# A Helical Minibinder Against a TerB Family Protein

How can a small protein cover oily side chains while also satisfying the charged and polar groups among them? That is the problem posed by this site on a TerB family tellurite resistance protein from Ignavibacteriota. The binder approaches it with two helices and 72 residues.

Target sequence: MELTYKDKSEFLRGFLTLIRKDGAICNYERKMALIIGRHFGFAEDFCIEALDTLLENEYISEAPPVFSNREVARYFISETYNILEQIHELSLAELKWLDSVSQANHIDRRNFPFLLQLSENY

Starting binder: SEEERRERLFKEAALSMDEMAEEIRKLLEELEEAEEEGDEEKKRRIERKIRKILFVIAFMQALLKFLEASSQ

Here is the predicted structure of the unmutated complex.
Amino acid sequence: MELTYKDKSEFLRGFLTLIRKDGAICNYERKMALIIGRHFGFAEDFCIEALDTLLENEYISEAPPVFSNREVARYFISETYNILEQIHELSLAELKWLDSVSQANHIDRRNFPFLLQLSENY
Amino acid sequence: SEEERRERLFKEAALSMDEMAEEIRKLLEELEEAEEEGDEEKKRRIERKIRKILFVIAFMQALLKFLEASSQ
Repeated sequence: MELTYKDKSEFLRGFLTLIRKDGAICNYERKMALIIGRHFGFAEDFCIEALDTLLENEYISEAPPVFSNREVARYFISETYNILEQIHELSLAELKWLDSVSQANHIDRRNFPFLLQLSENY
Repeated sequence: SEEERRERLFKEAALSMDEMAEEIRKLLEELEEAEEEGDEEKKRRIERKIRKILFVIAFMQALLKFLEASSQ
């Protein structure tokens, strides 16, 4: 399956949302965002500006990424969960965010067993 | 070409991840020192730094695997 330009943009935006949650962006997160952006064909100065404004804007939108098809969205949700769980960084806020990604991409949360705990309180 | 762009991404990512691995090694040494000092706040701060780097590595690895699978 091929990533469209929209998928690349949303993938990057999702990554930036996740690294921003701690309120600080380390040099490695910045470097990786620039590598990803370059590969996806984004202008370097645009990516640098986006990263710089990310740190200065306390109310940056956490709107979920929306992909061109559900297979891309499913991959993003599942892999992000696996990564966060593996490094013991999975919080309720991140689970709710992943649920919002599922909803925004029209995927029933029952497709992700790890989201079922939210449905009991949602 | 798409293959050349993909190969350049893999090379850049690998080099960056090697740098991150070295930084994690240094942070693990600092974590040991914080544990010996009993400084729980410093310990948590170092652990958070390590987890941020691990997230970057894991996310890049997931992207690389996805791109390889989509090229078949």

However plausible they seem, all structures and binding effects here are computed, not measured. Each mutant is made from, and compared with, the best design so far, called the parent sequence.

## The edges of the site

Binder Leu9 rests on target His39, and binder Phe66 on target Met1, Leu3 and Tyr75. Is predicted binding better or worse with phenylalanine in place of Leu9 and leucine in place of Phe66?

Better, and both replacements are kept. Phe9 adds target Ile35, while Leu66 trades target Met1 for Phe11. Each may fit its hydrophobic patch more closely, though their contributions cannot be separated.

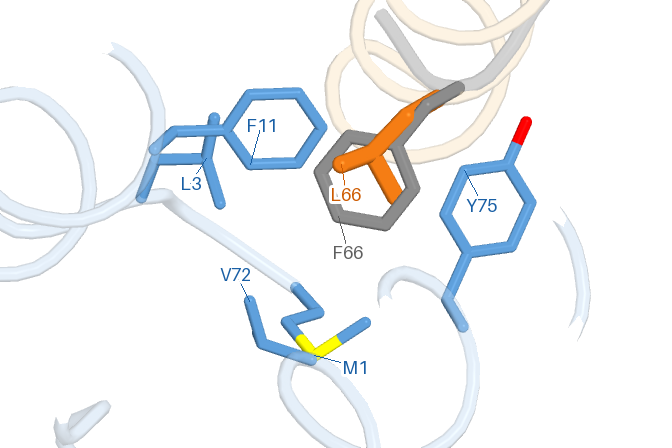
Leucine in place of binder Phe66 near target Leu3, Phe11 and Tyr75, with the old side chain gray, the new one orange and target residues blue. Throughout, dashed lines are the polar contacts of just the one model drawn; a bond that most other predictions lack is treated as absent in the text.

Binder Ala62 touches target Glu79 and hydrogen-bonds through its backbone to Tyr75; binder Leu63 contacts target Phe11, Ile36 and Phe40. Is a mutant with asparagine in place of Ala62 and valine in place of Leu63 a downgrade?

Yes, a predicted downgrade. Asn62 adds hydrogen bonds to target Tyr75 and Glu79, but Val63 reaches only Phe11. The new bonds may not repay the lost hydrophobic contact.

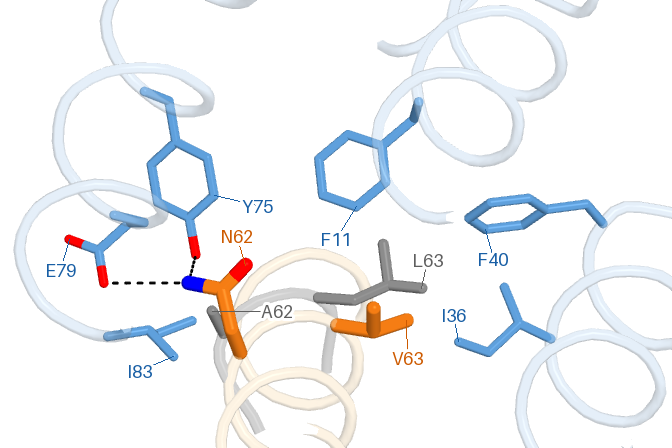
Asparagine and valine in place of binder Ala62 and Leu63, near target Phe11, Ile36, Phe40, Tyr75 and Glu79.

Binder Lys49 makes no lasting contact with the target. Does phenylalanine in place of Lys49 increase binding, decrease it or leave it unchanged?

Predicted binding increases, and Phe49 joins the parent sequence. Its ring lies against target Cys26 and Tyr28, probably shielding surface that the mobile, charged lysine leaves exposed.

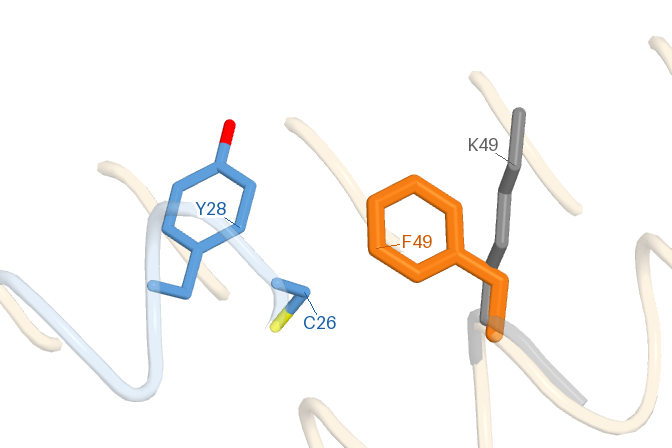
Phenylalanine in place of binder Lys49, beside target Cys26 and Tyr28.

## Around target Met32 and Phe11

Binder Arg5 grazes target Arg38 and His39, while binder Met20 lies on target Tyr28 and Met32. With alanine in place of Arg5 and leucine in place of Met20, would the binder hold on more firmly?

No, far less firmly in the model. Ala5 loses touch with the target, Leu20 keeps only target Tyr28, and binder Lys52 loses its salt bridge to target Asp22. These changes may contribute, but do not clearly explain so large a drop.

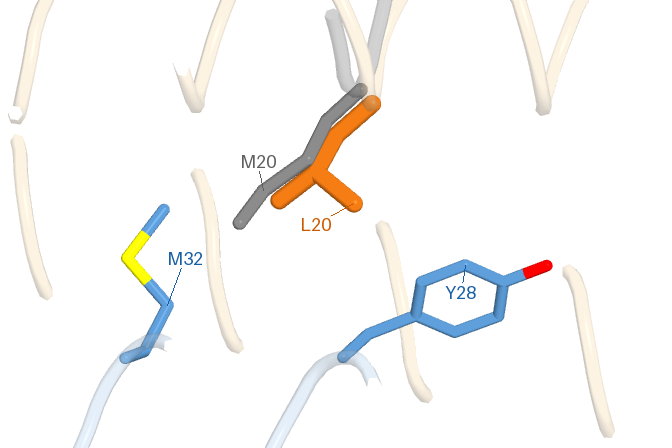
Leucine in place of binder Met20, near target Tyr28 and Met32.

Binder Met60 nestles against target Met32 and Ile36, and binder Ser70 brushes target Met1 and Glu2. Does a mutant with glycine in place of Met60 and alanine in place of Ser70 bind less or more avidly?

Much less avidly, by prediction. Ala70 remains marginal, and Gly60 hardly reaches target Met32. Glycine is the likelier culprit, since it removes a packed side chain and tends to destabilize helices.

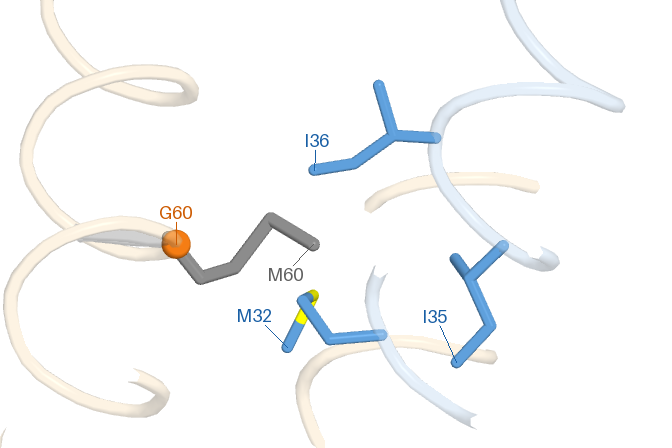
Glycine in place of binder Met60, near target Met32, Ile35 and Ile36.

Binder Ala62 still sits by target Tyr75 and Glu79. Is binding better or worse with tyrosine in place of Ala62?

Far worse, as modelled. The ring touches target Phe11, Tyr75, Glu79 and Ile83, but the backbone hydrogen bond disappears, and binder Met20, Phe59 and Met60 all lose contacts. A broad, rigid ring may wedge the surfaces apart.

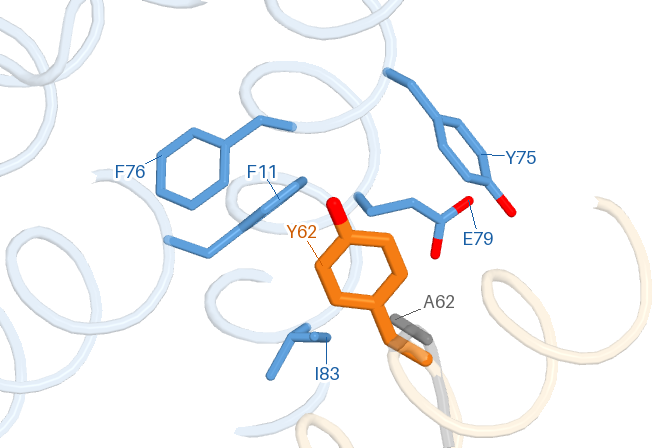
Tyrosine in place of binder Ala62, among target Phe11, Tyr75, Glu79 and Ile83.

Should phenylalanine in place of binder Met60, which contacts target Met32 and Ile36, count as a downgrade?

Yes, a large predicted downgrade. Phe60 keeps target Met32 but exchanges Ile36 for Ile35, and binder Met20 loses its contact with Met32. Taken with the glycine mutant, this suggests a space suited to a flexible chain of moderate size.

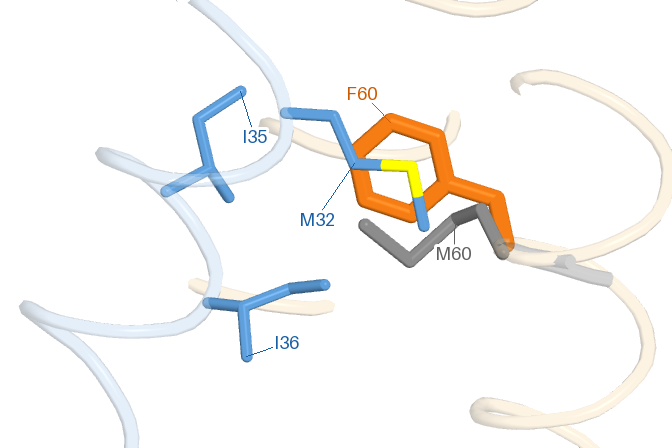
Phenylalanine in place of binder Met60, near target Met32, Ile35 and Ile36.

## Along the target helix from Lys31 to Phe40

Binder Ser16 only skims target Lys31, Met32 and Ile35, as binder Leu67 does target Leu3 and His39. How does binding respond to leucine in place of Ser16 and valine in place of Leu67?

It is predicted to increase, and both replacements carry forward. Leu16 settles onto the residues that serine skimmed, and Val67 onto target His39. Filling a gap with a helix-friendly hydrophobic residue plausibly helps, though neither replacement is tested alone.

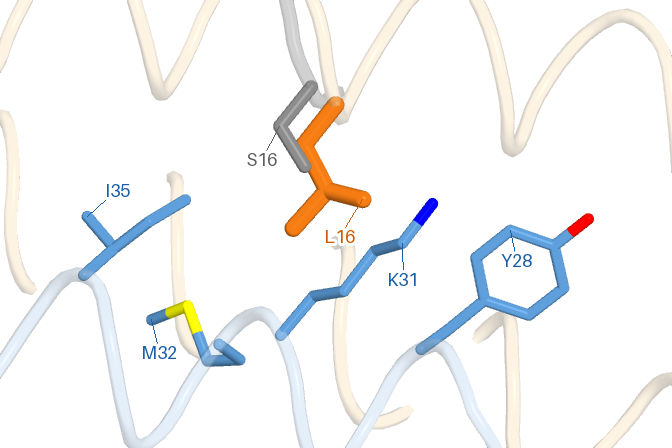
Leucine in place of binder Ser16, near target Lys31, Met32 and Ile35.

Binder Phe9 covers target Ile35 and His39. Would glycine in place of Phe9 give a firmer hold?

No, the computed hold is weaker. Gly9 makes only glancing contact, and binder Glu12 loses its salt bridge to target Arg38. New hydrogen bonds from nearby binder residues to target His39 apparently cannot make up for the missing ring.

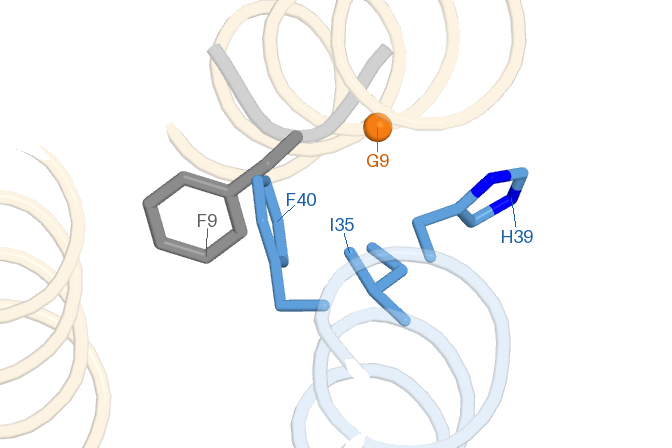
Glycine in place of binder Phe9, near target Ile35, His39 and Phe40.

Binder Glu19 forms a salt bridge with target Lys31, and binder Leu63 now contacts target Phe11 and Met32. Is binding less or more avid with aspartate in place of Glu19 and tyrosine in place of Leu63?

Far less avid, the model predicts. The shorter Asp19 loses the salt bridge, while Tyr63 meets target Lys8, Phe11 and Ile36. The broken ion pair, the bulky ring or both could be responsible.

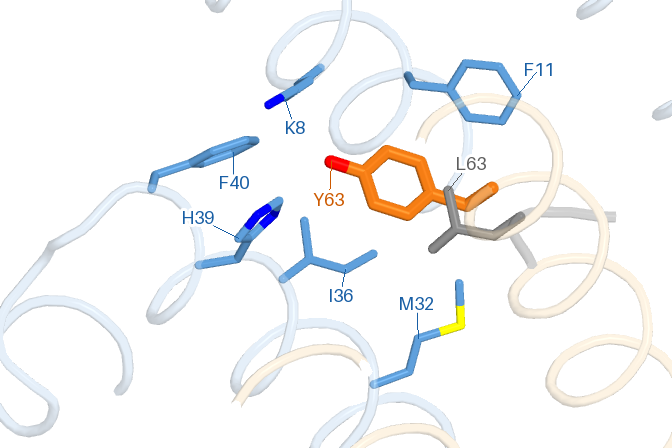
Tyrosine in place of binder Leu63, near target Lys8, Phe11, Met32 and Ile36.

## Beside the target's Asp22 loop

Binder Lys52 forms salt bridges with target Asp22 and Glu29, hydrogen-bonds to the Ala24 backbone and touches Cys26. Does tyrosine in place of Lys52 leave binding better or worse?

Far worse in the prediction, with no reliable placement of the binder from which to read contacts. A neutral ring presumably cannot replace a positive charge held between acidic groups.

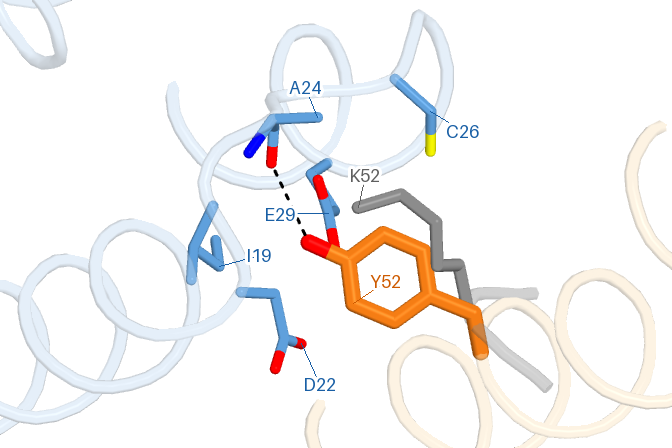
Tyrosine in place of binder Lys52, with target Asp22, Ala24, Cys26 and Glu29.

Binder Glu23 leans on target Tyr28 and hydrogen-bonds to it. Is methionine in place of Glu23, together with tyrosine in place of the salt-bridging Lys52, a downgrade?

Yes, a severe predicted downgrade, again with an uncertain binding arrangement. Tyr52 alone does similar harm, so this says little about Met23 except that it offers no rescue.

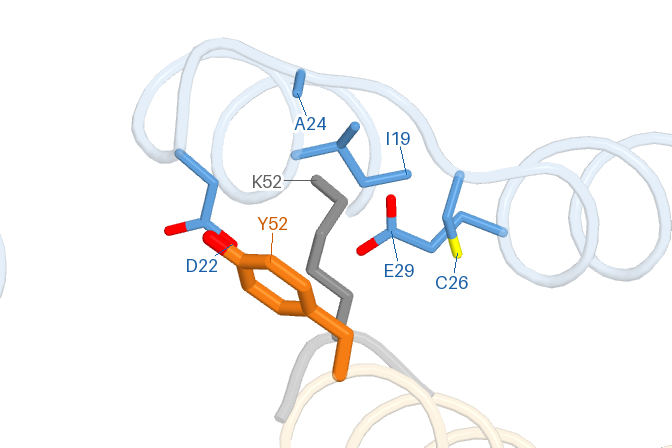
Tyrosine in place of binder Lys52 in the double mutant, with target Asp22, Ala24 and Glu29.

Binder Phe55 is surrounded by target Phe15, Leu18, Ile19, Ile83, Leu84 and Ile87. Does tyrosine in place of Phe55 raise binding, lower it or make no difference?

Predicted binding falls sharply. Of those target partners, Tyr55 retains only Leu84 and Ile87. The added hydroxyl is probably costly to bury in this oily pocket and displaces the ring.

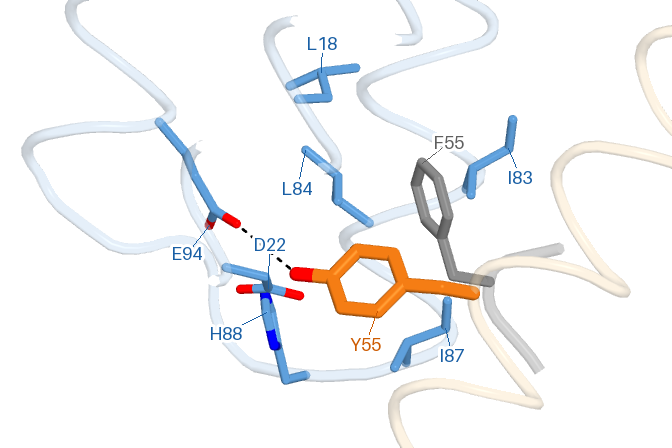
Tyrosine in place of binder Phe55, near target Leu18, Ile83, Leu84 and Ile87.

## The flanks at target Tyr28 and Ile87

Binder Glu23 hydrogen-bonds to target Tyr28, and binder Arg51 lies against target Ile87. Would phenylalanine in place of Glu23 and tyrosine in place of Arg51 tighten the grip?

No, it is expected to loosen. The rings touch the same target residues as before, but the hydrogen bond is gone and binder Val56 loses contact with target Tyr28. The mutant seems to surrender a polar interaction for little new packing.

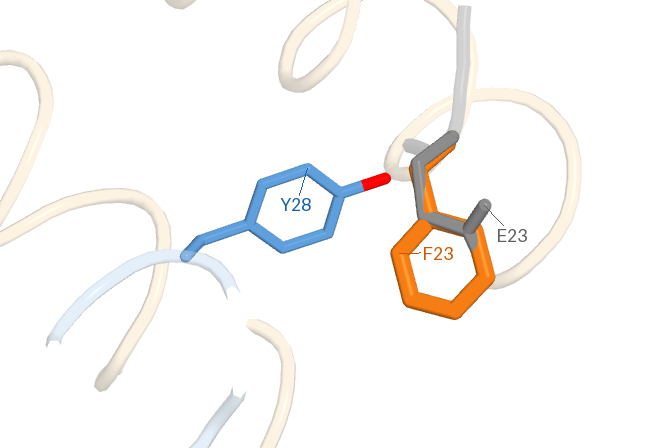
Phenylalanine in place of binder Glu23, beside target Tyr28.

Binder Phe9 contacts target Ile35 and His39, and binder Leu16 contacts target Lys31, Met32 and Ile35. With serine in place of Phe9 and tyrosine in place of Leu16, does the binder attach less or more avidly?

Much less avidly, as computed. Ser9 hydrogen-bonds to target His39 but gives up Ile35, and Tyr16 shifts from target Met32 to Tyr28. Losing the Phe9 ring probably hurts, as it does with glycine, and Tyr16 may add a poor fit.

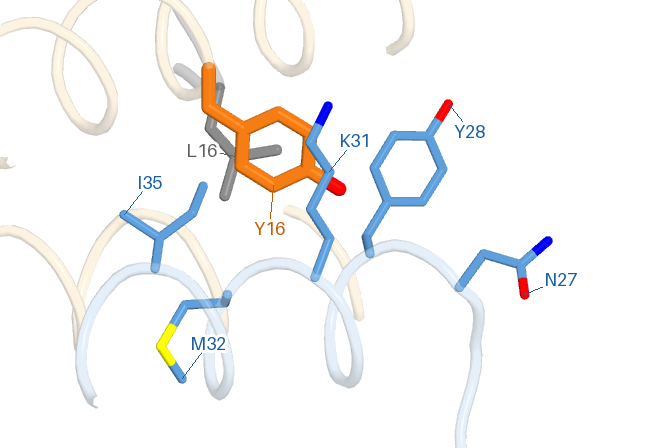
Tyrosine in place of binder Leu16, near target Tyr28, Lys31, Met32 and Ile35.

Binder Ala58 touches target Ile83, and binder Ala62 makes its backbone hydrogen bond to target Tyr75. Is binding better or worse with leucine in place of Ala58 and methionine in place of Ala62?

Better, the model says, and both are kept. Leu58 adds target Gln86, while Met62 trades the hydrogen bond for packing against target Phe11, Tyr75 and Glu79. Flexible, nonpolar methionine may suit this spot better than tyrosine or asparagine, although Leu58 could account for the gain.

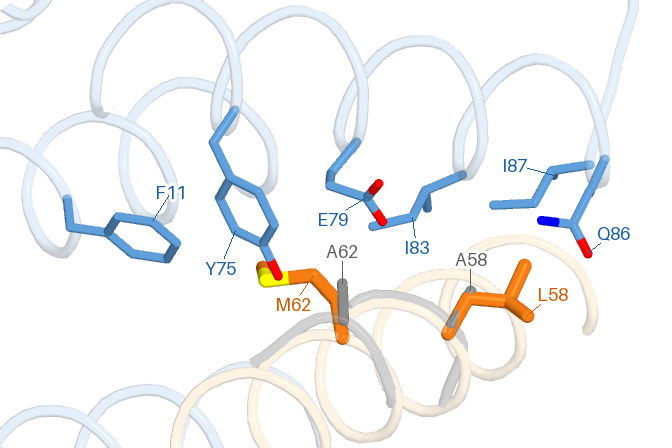
Leucine and methionine in place of binder Ala58 and Ala62, near target Phe11, Tyr75, Glu79, Ile83 and Gln86.

## What the target asks of a binder

The best design overall carries Phe9, Leu16, Phe49, Leu58, Met62, Leu66 and Val67, and is predicted to bind far better than the starting binder.

Final binder: SEEERRERFFKEAALLMDEMAEEIRKLLEELEEAEEEGDEEKKRRIERFIRKILFVILFMQMLLKLVEASSQ

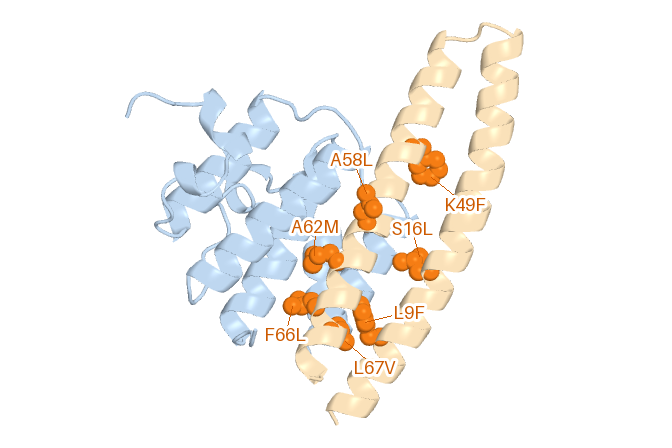
The whole final complex, with the target pale blue, the binder pale orange and side chains that differ from the start as orange spheres.

The predictions favor anchoring the binder's second helix with Lys52 between target Asp22 and Glu29, Phe55 in the hydrophobic pocket, and flexible Met60 against target Met32. Binder Phe59 and Leu63 continue this nonpolar stripe. At the edges, they favor aromatic rings at binder position 49, by target Tyr28, and position 9, by target Ile35 and His39.

Evidence from paired replacements, which is less certain, supports aliphatic side chains at binder positions 16, 58, 66 and 67, methionine at 62, and retaining Glu19 and Glu23 for their polar bonds to target Lys31 and Tyr28.

The predictions argue against removing the charge at binder position 52, adding a hydroxyl at 55, forcing rings into 60 or 62, and shrinking 9 or 60 to glycine.